# Editing a nanobody against a DUF4286 protein

A protein surface that mixes hydrophobic side chains, charges and exposed backbone poses a double problem: a binder must cover the nonpolar parts while replacing the hydrogen bonds that polar groups make with water. Here that surface spans strands, helices and loops of a DUF4286 domain-containing protein from an unclassified Prevotella.

Target: MILLNTSFHLDSVLRDEFLSWINDVYKPAISSSGNFSDFLFARILEEVGQGVDAYCFQCRSASESDAKDWRDNAGVKLMSSFARRFPERVVYFTTLMEIL

Starting nanobody: QVQLQQSGGGLVQAGGSLRLSCAASGRTIFVPAIGWFRQAPGKEREFVGGIDKITGSTTYADSVRGRFTISRDDAKATVYLQMNSLKPEDTAVYYCATGRSSDYIDDPSLQTIWGQGTQVTVSS

Predicted starting complex, target first:
């Protein structure tokens, strides 16, 4: 079982706009691919910097190759649109993991 | 809010050396990596090399590997491109840039903040 984790760090002033984008764009896009299940969106409580909010979005895939394929194709396009929407004061990190 | 200010560059003879600087200002927690790109007249912008600001890991395009070195000074929030053994084909406008993740440091279309550009001219 594969876990795809994306962590976001953002200026707290962008919170509402970011949460709207997550709900209106990101969640629909990744859930409609059919490659993932068991979605989790959470706020990271550990402080990462003054005035910085942190979140993670997780989902599961039965296939490492399908997860990599999505990340490297549809996922790149999605994150490209994210970068155009939030060109400053947000960063993200994506990690593929195997659930043991 | 993040700005990248470049310095260095100029005219140098083939075989010479130059050092370019890229100083970040503003909230540098939102600068996950710095990539160097160049654009020669009539050519598309190409990746030269980059550094992940968290891990310190560097990568280089094949055309410059062994001749160019990226380093940093965290106290000054500055990244350097040391260019040695310069060739006429290194003549270009050089840019530093950053995006929203280090994952795509070598893709110019995913960088969201660019320095102003610095001309490097290598005469034969």
């Amino acid at each position: 079982m594969i876990l795809l984790n994306t962590s976001f760090h953002l200026d707290s002033v962008l919170r509402d706009e970011f949460l709207s984008w997550i709900n209106d764009v990101y969640k629909p896009a990744i859930s409609s691919s059919g490659n993932f299940s068991d979605f989790l969106f959470a706020r990271i409580l550990e402080e990462v910097g003054q005035g910085v909010d942190a979140y993670c979005f997780q989902c599961r895939s039965a296939s490492e190759s399908d997860a990599k394929d999505w990340r490297d194709n549809a996922g790149v396009k999605l994150m490209s649109s994210f970068a155009r929407r939030f060109p400053e004061r947000v960063v993200y990190f994506t990690t593929l993991m195997e659930i043991l | 809010q993040v700005q990248l200010q470049q310095s260095g560059g100029g005219l140098v003879q083939a075989g010479g050396s130059l050092r370019l600087s890229c100083a970040a200002s503003g909230r540098t927690i939102f600068v996950p990596a710095i990539g160097w790109f160049r654009q020669a007249p009539g050519k598309e912008r190409e990746f030269v090399g980059g550094i992940d600001k968290i891990t310190g890991s560097t990568t280089y395009a094949d055309s410059v590997r062994g001749r160019f070195t990226i380093s940093r000074d965290d106290a000054k929030a500055t990244v350097y491109l040391q260019m040695n053994s310069l060739k006429p084909e290194d003549t270009a406008v050089y840019y530093c840039a950053t995006g929203r993740s280090s994952d795509y440091i070598d893709d110019p279309s995913l960088q969201t903040i660019w320095g102003q550009g610095t001309q490097v001219t290598v005469s034969s």

All structures and binding outcomes below are computed predictions, and none comes from an experiment. Numbering runs sequentially along each chain and follows no antibody scheme. Each mutant is made from the parent sequence, the best nanobody so far, and its edits are kept only if it does better.

## I to L at position 29, D to V at position 103

I29, in the binding loop CDR1, brushes target V48, V52 and V91, while D103 in CDR3 grazes target Y92 and T94. Introduced into this binder, the edits are a large setback for predicted binding. No reliable complex emerges, and such light original contacts do not explain why.

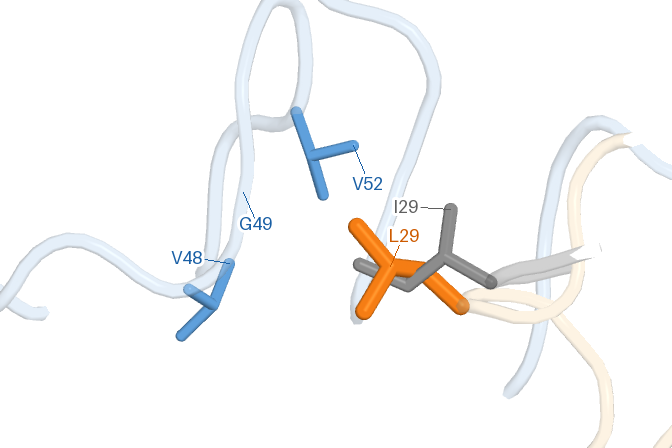
I to L at position 29 near target V48, G49 and V52, with the old side chain gray, the new one orange and target residues blue. Each close-up shows one of several predicted models, with close polar atoms joined by dashes; the description keeps to bonds found in a majority of the models.

## T to R at position 112

T112 in CDR3 rests against target A83 and P87 and hydrogen bonds to the latter's backbone. In this model, the edit appears to leave the binder much worse at binding. The mutant cannot be placed with confidence, perhaps because long, charged arginine fits poorly where compact threonine sits.

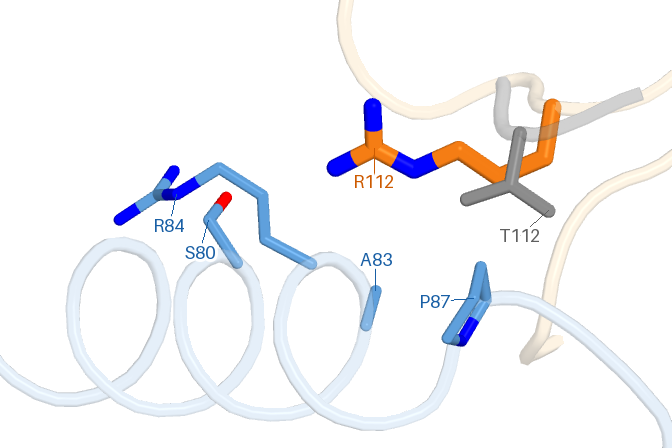
T to R at position 112, with target S80, A83, R84 and P87.

## R to V at positions 27 and 100

R27 in CDR1 forms a salt bridge with target D11 and a hydrogen bond to the Q50 backbone. R100 in CDR3 lies against target A83, P87 and Y92 and bonds to the backbones of P87, V90 and Y92. The predicted verdict on binding: greatly worsened. No dependable pose results. Valine cannot reproduce either arginine's polar side-chain contacts, so both edits may contribute.

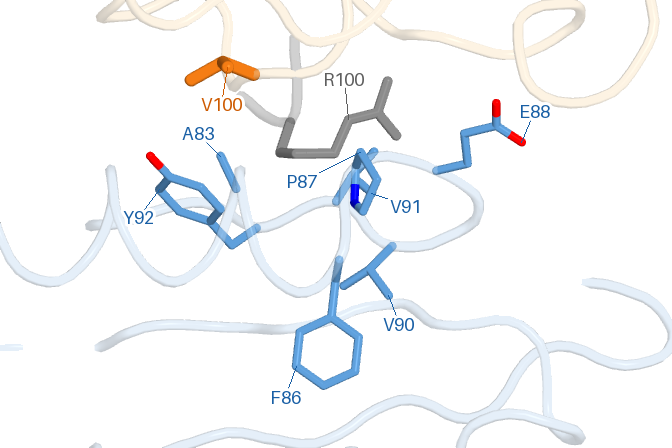
R to V at position 100, laid onto the parent's pose, with target A83, P87, V90 and Y92.

## R to Y at position 100

Binder R100 reaches the backbones of target P87 and V90 with its side chain and pairs with target Y92 through its main chain. The predicted effect of the edit on binding is favorable, and this mutant becomes the parent sequence.

Y100 keeps the main-chain bond and lies against target S80, A83, R84 and Y92. Binder I29 and F30 gain contact with target V52, and binder V2 replaces Q1 in bonding to target E88. The new packing probably outweighs the losses, which include the R27 bond to target Q50 and the Y104 contact with target Y92.

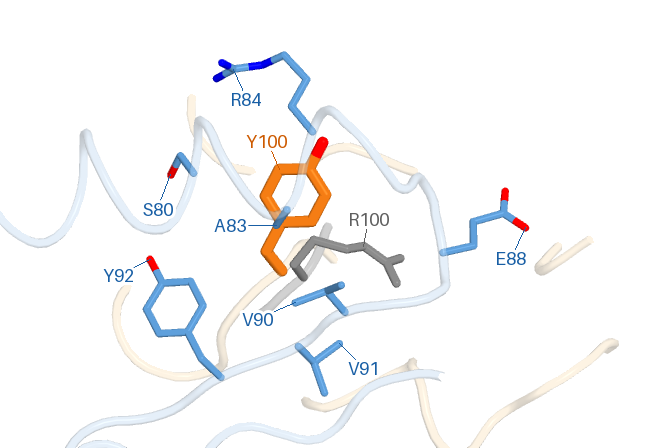
R to Y at position 100, with target S80, A83, R84 and Y92.

## S to T at position 101, L to M at position 110

In CDR3, S101 touches target Y92 and bonds to its backbone, while L110 now only skims target V76 and S80. Relative to the parent sequence, predicted binding improves, and both edits are carried forward.

T101 preserves serine's contacts, M110 settles against target V76, and Y100 gains a hydrogen bond to target S80. Branched threonine may steady the loop and flexible methionine may reach the valine more easily, but their contributions cannot be separated.

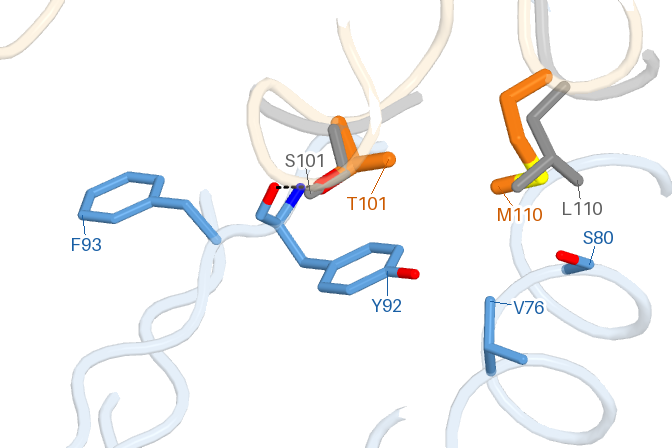
S to T at position 101 and L to M at position 110, with target V76, S80, Y92 and F93.

## F to Y at position 30

F30 in CDR1 nestles among target L10, D11, V52 and E88 through V91. The edit is predicted to weaken binding. Y30 adds hydrogen bonds to target D11 and the R89 backbone but loses packing against D11 and V52. The new bonds may not repay the cost of removing water from the hydroxyl and refitting the ring.

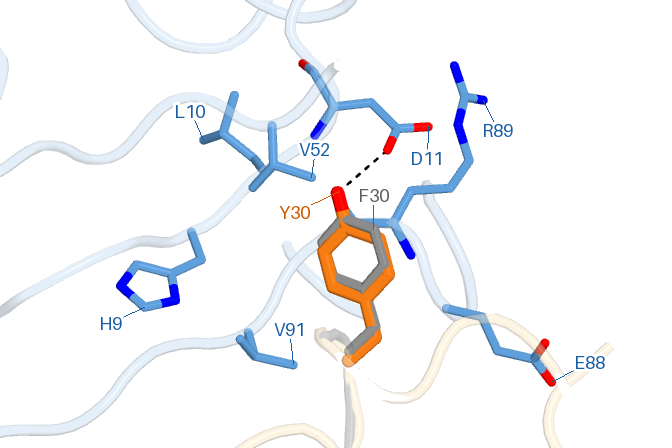
F to Y at position 30, with target L10, D11, V52 and R89.

## F to Y at position 30, I to R at position 54

F30 occupies the patch around target L10 and V91, and I54 in CDR2 contacts target F93. Together, the edits are a large setback for modelled binding. Y30 again loses target V52 and now bonds only to the D11 backbone, while R54 still meets target F93. The pair fares worse than Y30 alone, for reasons the contacts leave unclear.

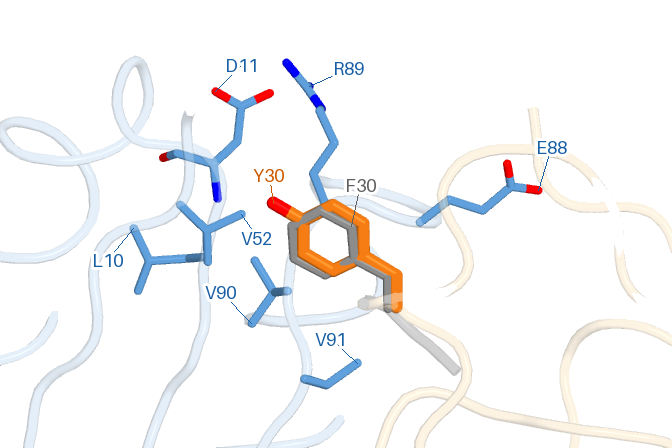
F to Y at position 30, with target L10, D11, V52 and V91.

## P to L at position 32, Y to E at position 100

P32 in CDR1 touches target V91, while Y100 lies against target S80, A83 and Y92 and bonds to S80. In this model, the binder appears no better or worse at binding, so the parent sequence stands.

L32 extends to target Y92 and F93, and E100 forms a salt bridge with target R84. These gains may offset the loss of the ring and of packing elsewhere against target V52, E88 and V90.

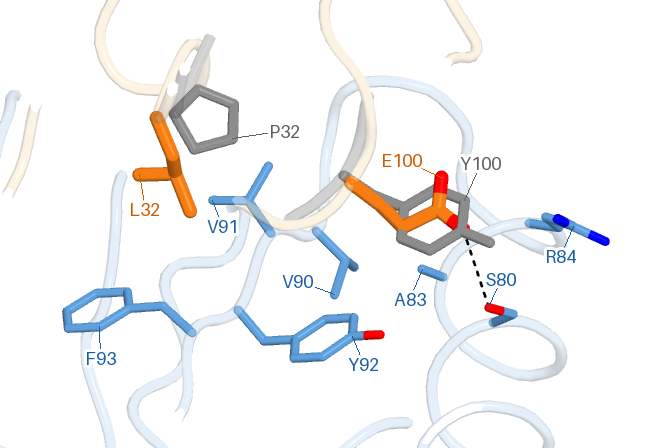
P to L at position 32 and Y to E at position 100, with target R84, V91, Y92 and F93.

## I to T at position 29, Y to L at position 100

I29 rests on target V52, and Y100 bridges target S80 and Y92. The computed verdict on binding: worsened. T29 only grazes target V52. L100 keeps the main-chain bond and contact with the helix, but neither bonds to target S80 nor packs against Y92. Losses at either position could account for the decline.

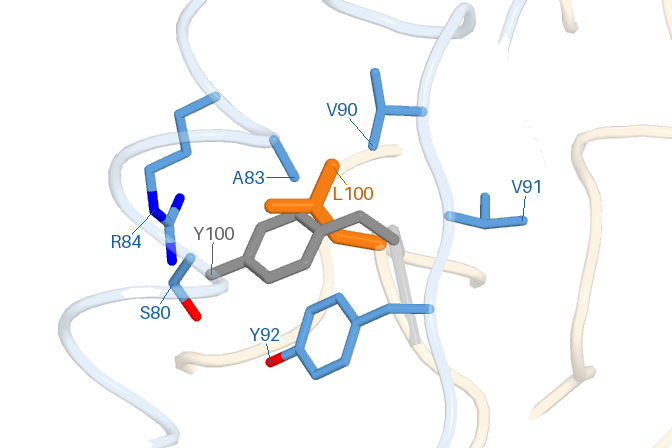
Y to L at position 100, with target S80, A83, R84 and Y92.

## D to E at position 103

In the current parent sequence, D103 sits against target F93 and T94, bonding to both the side chain and backbone of T94. The predicted effect on binding is strongly detrimental. E103 retains those bonds but leaves target F93, and binder Y100 loses its hold on target S80. The extra methylene probably shifts CDR3, so conserving charge is not enough.

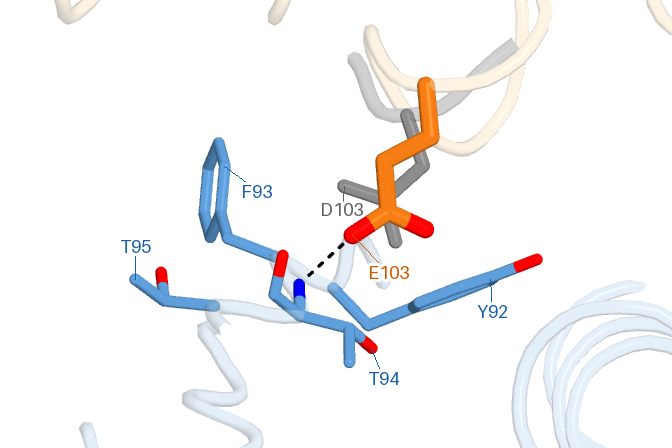
D to E at position 103, with target Y92, F93, T94 and T95.

## P to S at position 32, Y to F at position 100

P32 contacts target V91, and Y100 hydrogen bonds to target S80. Relative to the parent sequence, predicted binding deteriorates. S32 scarcely reaches target V91, while F100 keeps the ring packing without the bond to S80. The missing hydroxyl, the loss of proline's rigidity and packing, or both may be responsible.

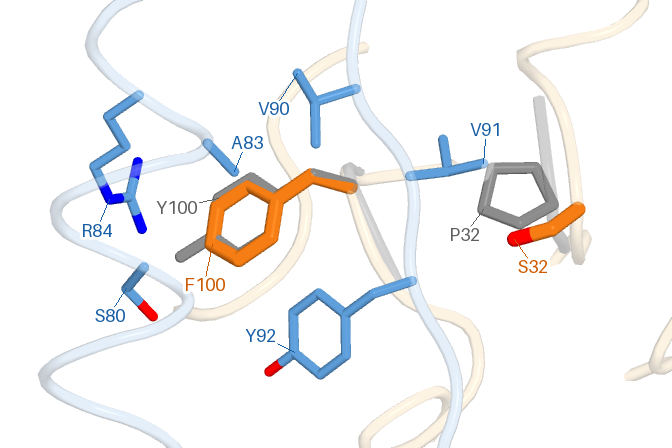
P to S at position 32 and Y to F at position 100, with target S80, A83, V91 and Y92.

## Y to L at position 104

Y104 in CDR3 covers target V76 and hydrogen bonds to target D72 and the R71 backbone. The edit weakens computed binding. L104 keeps only the V76 contact, and binder Y100 loses its bond to target S80 and its packing against Y92. This stretch of helix seems to suit a side chain with a nonpolar body and a polar tip.

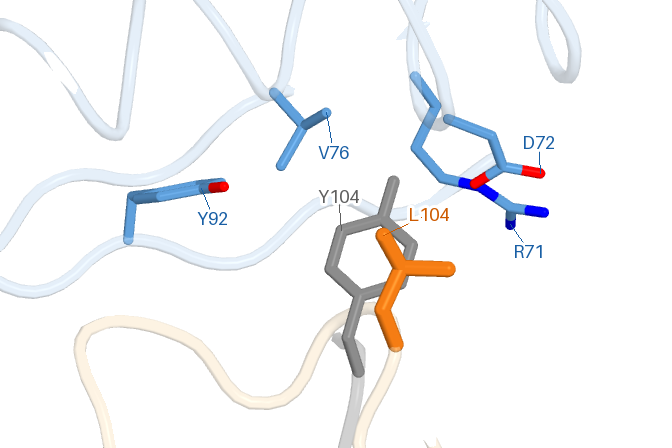
Y to L at position 104, with target R71, D72, V76 and Y92.

## T to V at position 101, S to L at position 102

T101 touches target Y92 and bonds to its backbone, while its neighbor S102 brushes target Y92 and F93. Introduced together, the edits are a severe setback for predicted binding, leaving no trustworthy pose. Valine has threonine's shape without its hydroxyl, and leucine adds bulk, so a lost bond or crowding could be the cause.

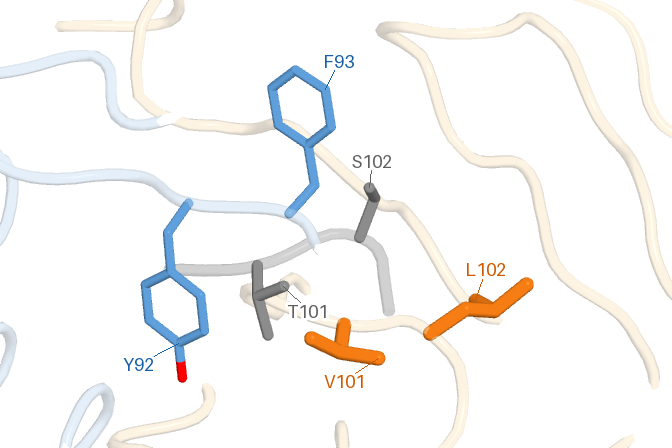
T to V at position 101 and S to L at position 102, with target Y92 and F93.

## F to S at position 30, Y to E at position 100

F30 fills the patch around target L10, V52 and V91, and Y100 contacts target S80, A83 and Y92. In this model, the binder appears far worse at binding. S30 merely grazes target V91, and although I29 gains contact with target R89 and V91, R27 loses its salt bridge. E100 again pairs with target R84. Since E100 is tolerated alongside L32, the missing ring at position 30 is the likelier cause, though it is not tested alone.

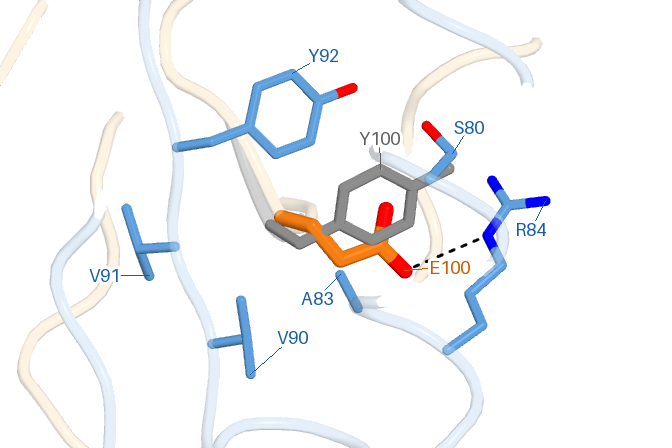
Y to E at position 100, with target S80, A83, R84 and Y92.

## D to A at position 103, S to L at position 109

D103 holds target F93 and T94, while S109, also in CDR3, lightly touches target R84. The predicted verdict on binding: sharply worsened. Neither new residue keeps a stable contact, despite gains elsewhere at target G51 and F93. Losing the bonds to T94 is a plausible cause, but L109 may share the blame.

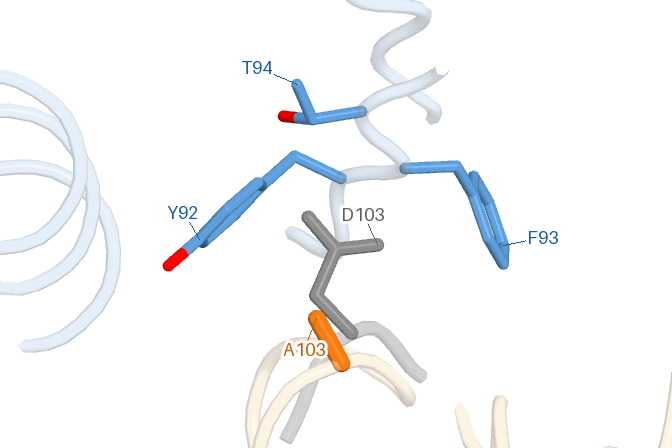
D to A at position 103, with target Y92, F93 and T94.

## I to P at position 29, F to N at position 30

I29 and F30 both contact target V52, and F30 also covers the patch around target L10 and V91. The modelled effect on binding is highly detrimental, with no convincing placement of the binder. Proline may distort CDR1, and small, polar asparagine is probably a poor substitute for the ring.

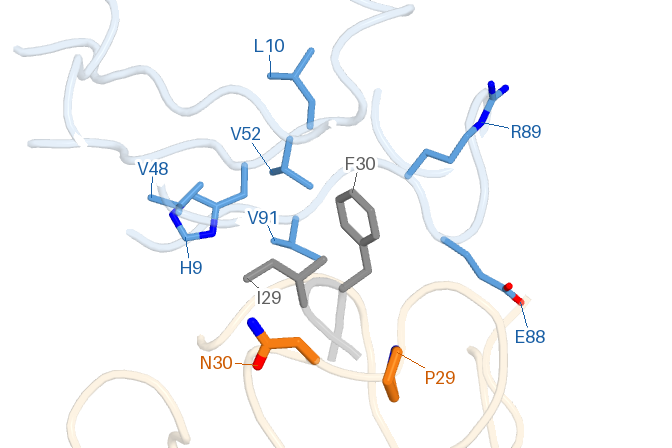
I to P at position 29 and F to N at position 30, laid onto the parent's pose, with target L10, V48, V52 and V91.

## I to R at position 54, Y to Q at position 100

I54 touches target F93, and Y100 lies against target S80, A83 and Y92. Relative to the parent sequence, predicted binding improves, and both edits are kept.

R54 maintains the contact with target F93. Q100 still touches target A83 and pairs with Y92, and it adds hydrogen bonds to the backbones of target A83, F86 and V90. Binder R27 also regains its bond to target Q50. Glutamine's amide both donates and accepts hydrogen bonds, which may suit this exposed backbone, although neither edit is isolated.

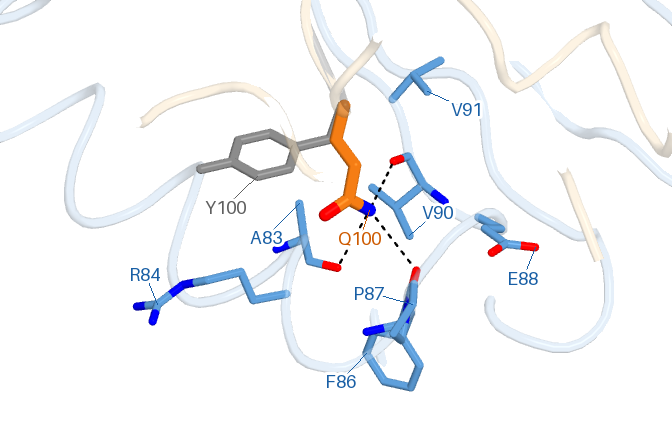
Y to Q at position 100, with target A83, F86, P87 and V90.

## F to R at position 30, T to I at position 101

F30 sits among target L10, V52 and E88 through V91, and T101 bonds to the backbone of target Y92. The edits are predicted to weaken binding greatly, and no reliable complex is found. Placing a charge among nonpolar residues and removing a bonding hydroxyl could each be costly.

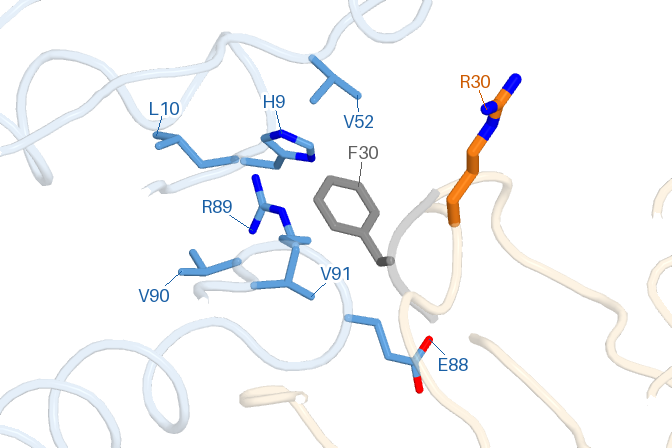
F to R at position 30, laid onto the parent's pose, with target L10, V52, E88 and V91.

## R to T at position 27

R27 pairs with target D11 and bonds to the backbone of target Q50. Introduced alone, the edit is a large setback for predicted binding. T27 makes no lasting contact, and binder F30 loses touch with target V90. Threonine apparently lacks the reach and charge to anchor this end of CDR1.

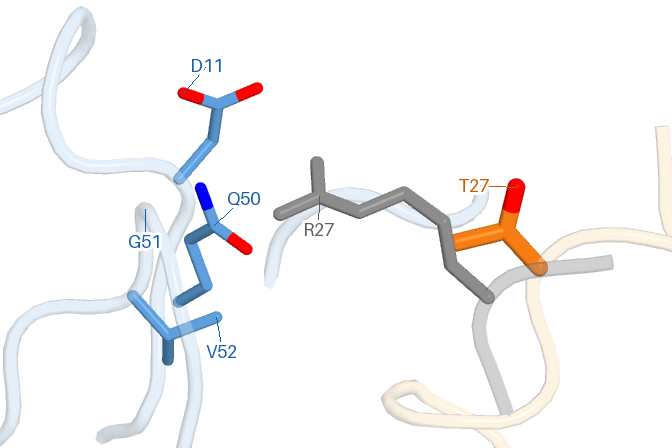
R to T at position 27, with target D11, Q50, G51 and V52.

## The final design and what the target favors

The best design carries I to R at position 54, R to Q at position 100 (by way of Y), S to T at position 101 and L to M at position 110. Its predicted binding is far better than that of the starting nanobody, and its interface is modelled with confidence.

Final nanobody: QVQLQQSGGGLVQAGGSLRLSCAASGRTIFVPAIGWFRQAPGKEREFVGGIDKRTGSTTYADSVRGRFTISRDDAKATVYLQMNSLKPEDTAVYYCATGQTSDYIDDPSMQTIWGQGTQVTVSS

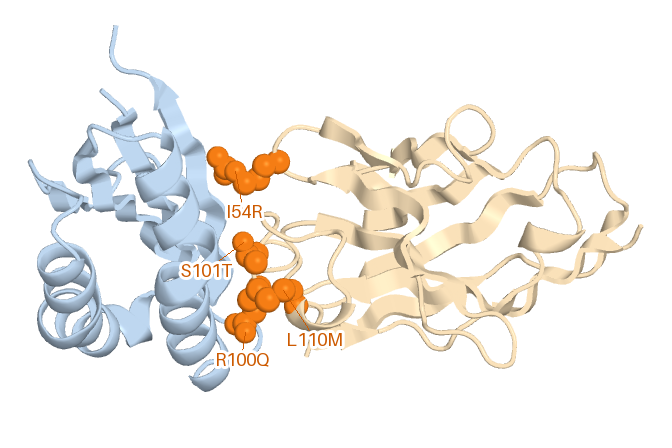
The final complex, with the target pale blue, the binder pale orange and side chains that differ from the start as orange spheres.

In CDR1, the predictions favor a long, positive side chain at position 27 to meet target D11, and phenylalanine at position 30 for the patch around target L10, V52 and V91. Binder I29 and P32 add nonpolar packing on either side.

In CDR3, they favor threonine at position 101 against target Y92, the short carboxylate of D103 against target T94, and tyrosine at position 104 to reach target R71 and D72. Position 100 pairs with the backbone of target Y92 and accepts more variety, with a side chain that can hydrogen bond in the better designs and glutamine in the best. Binder M110 and R54 cover target V76 and F93 respectively, though neither is tested alone.

The predictions argue against shortening R27, making position 30 more polar, lengthening D103, replacing Y104 with a plain aliphatic residue, or putting arginine in place of T112. At positions 30 and 103, even one added hydroxyl or methylene is enough to weaken predicted binding.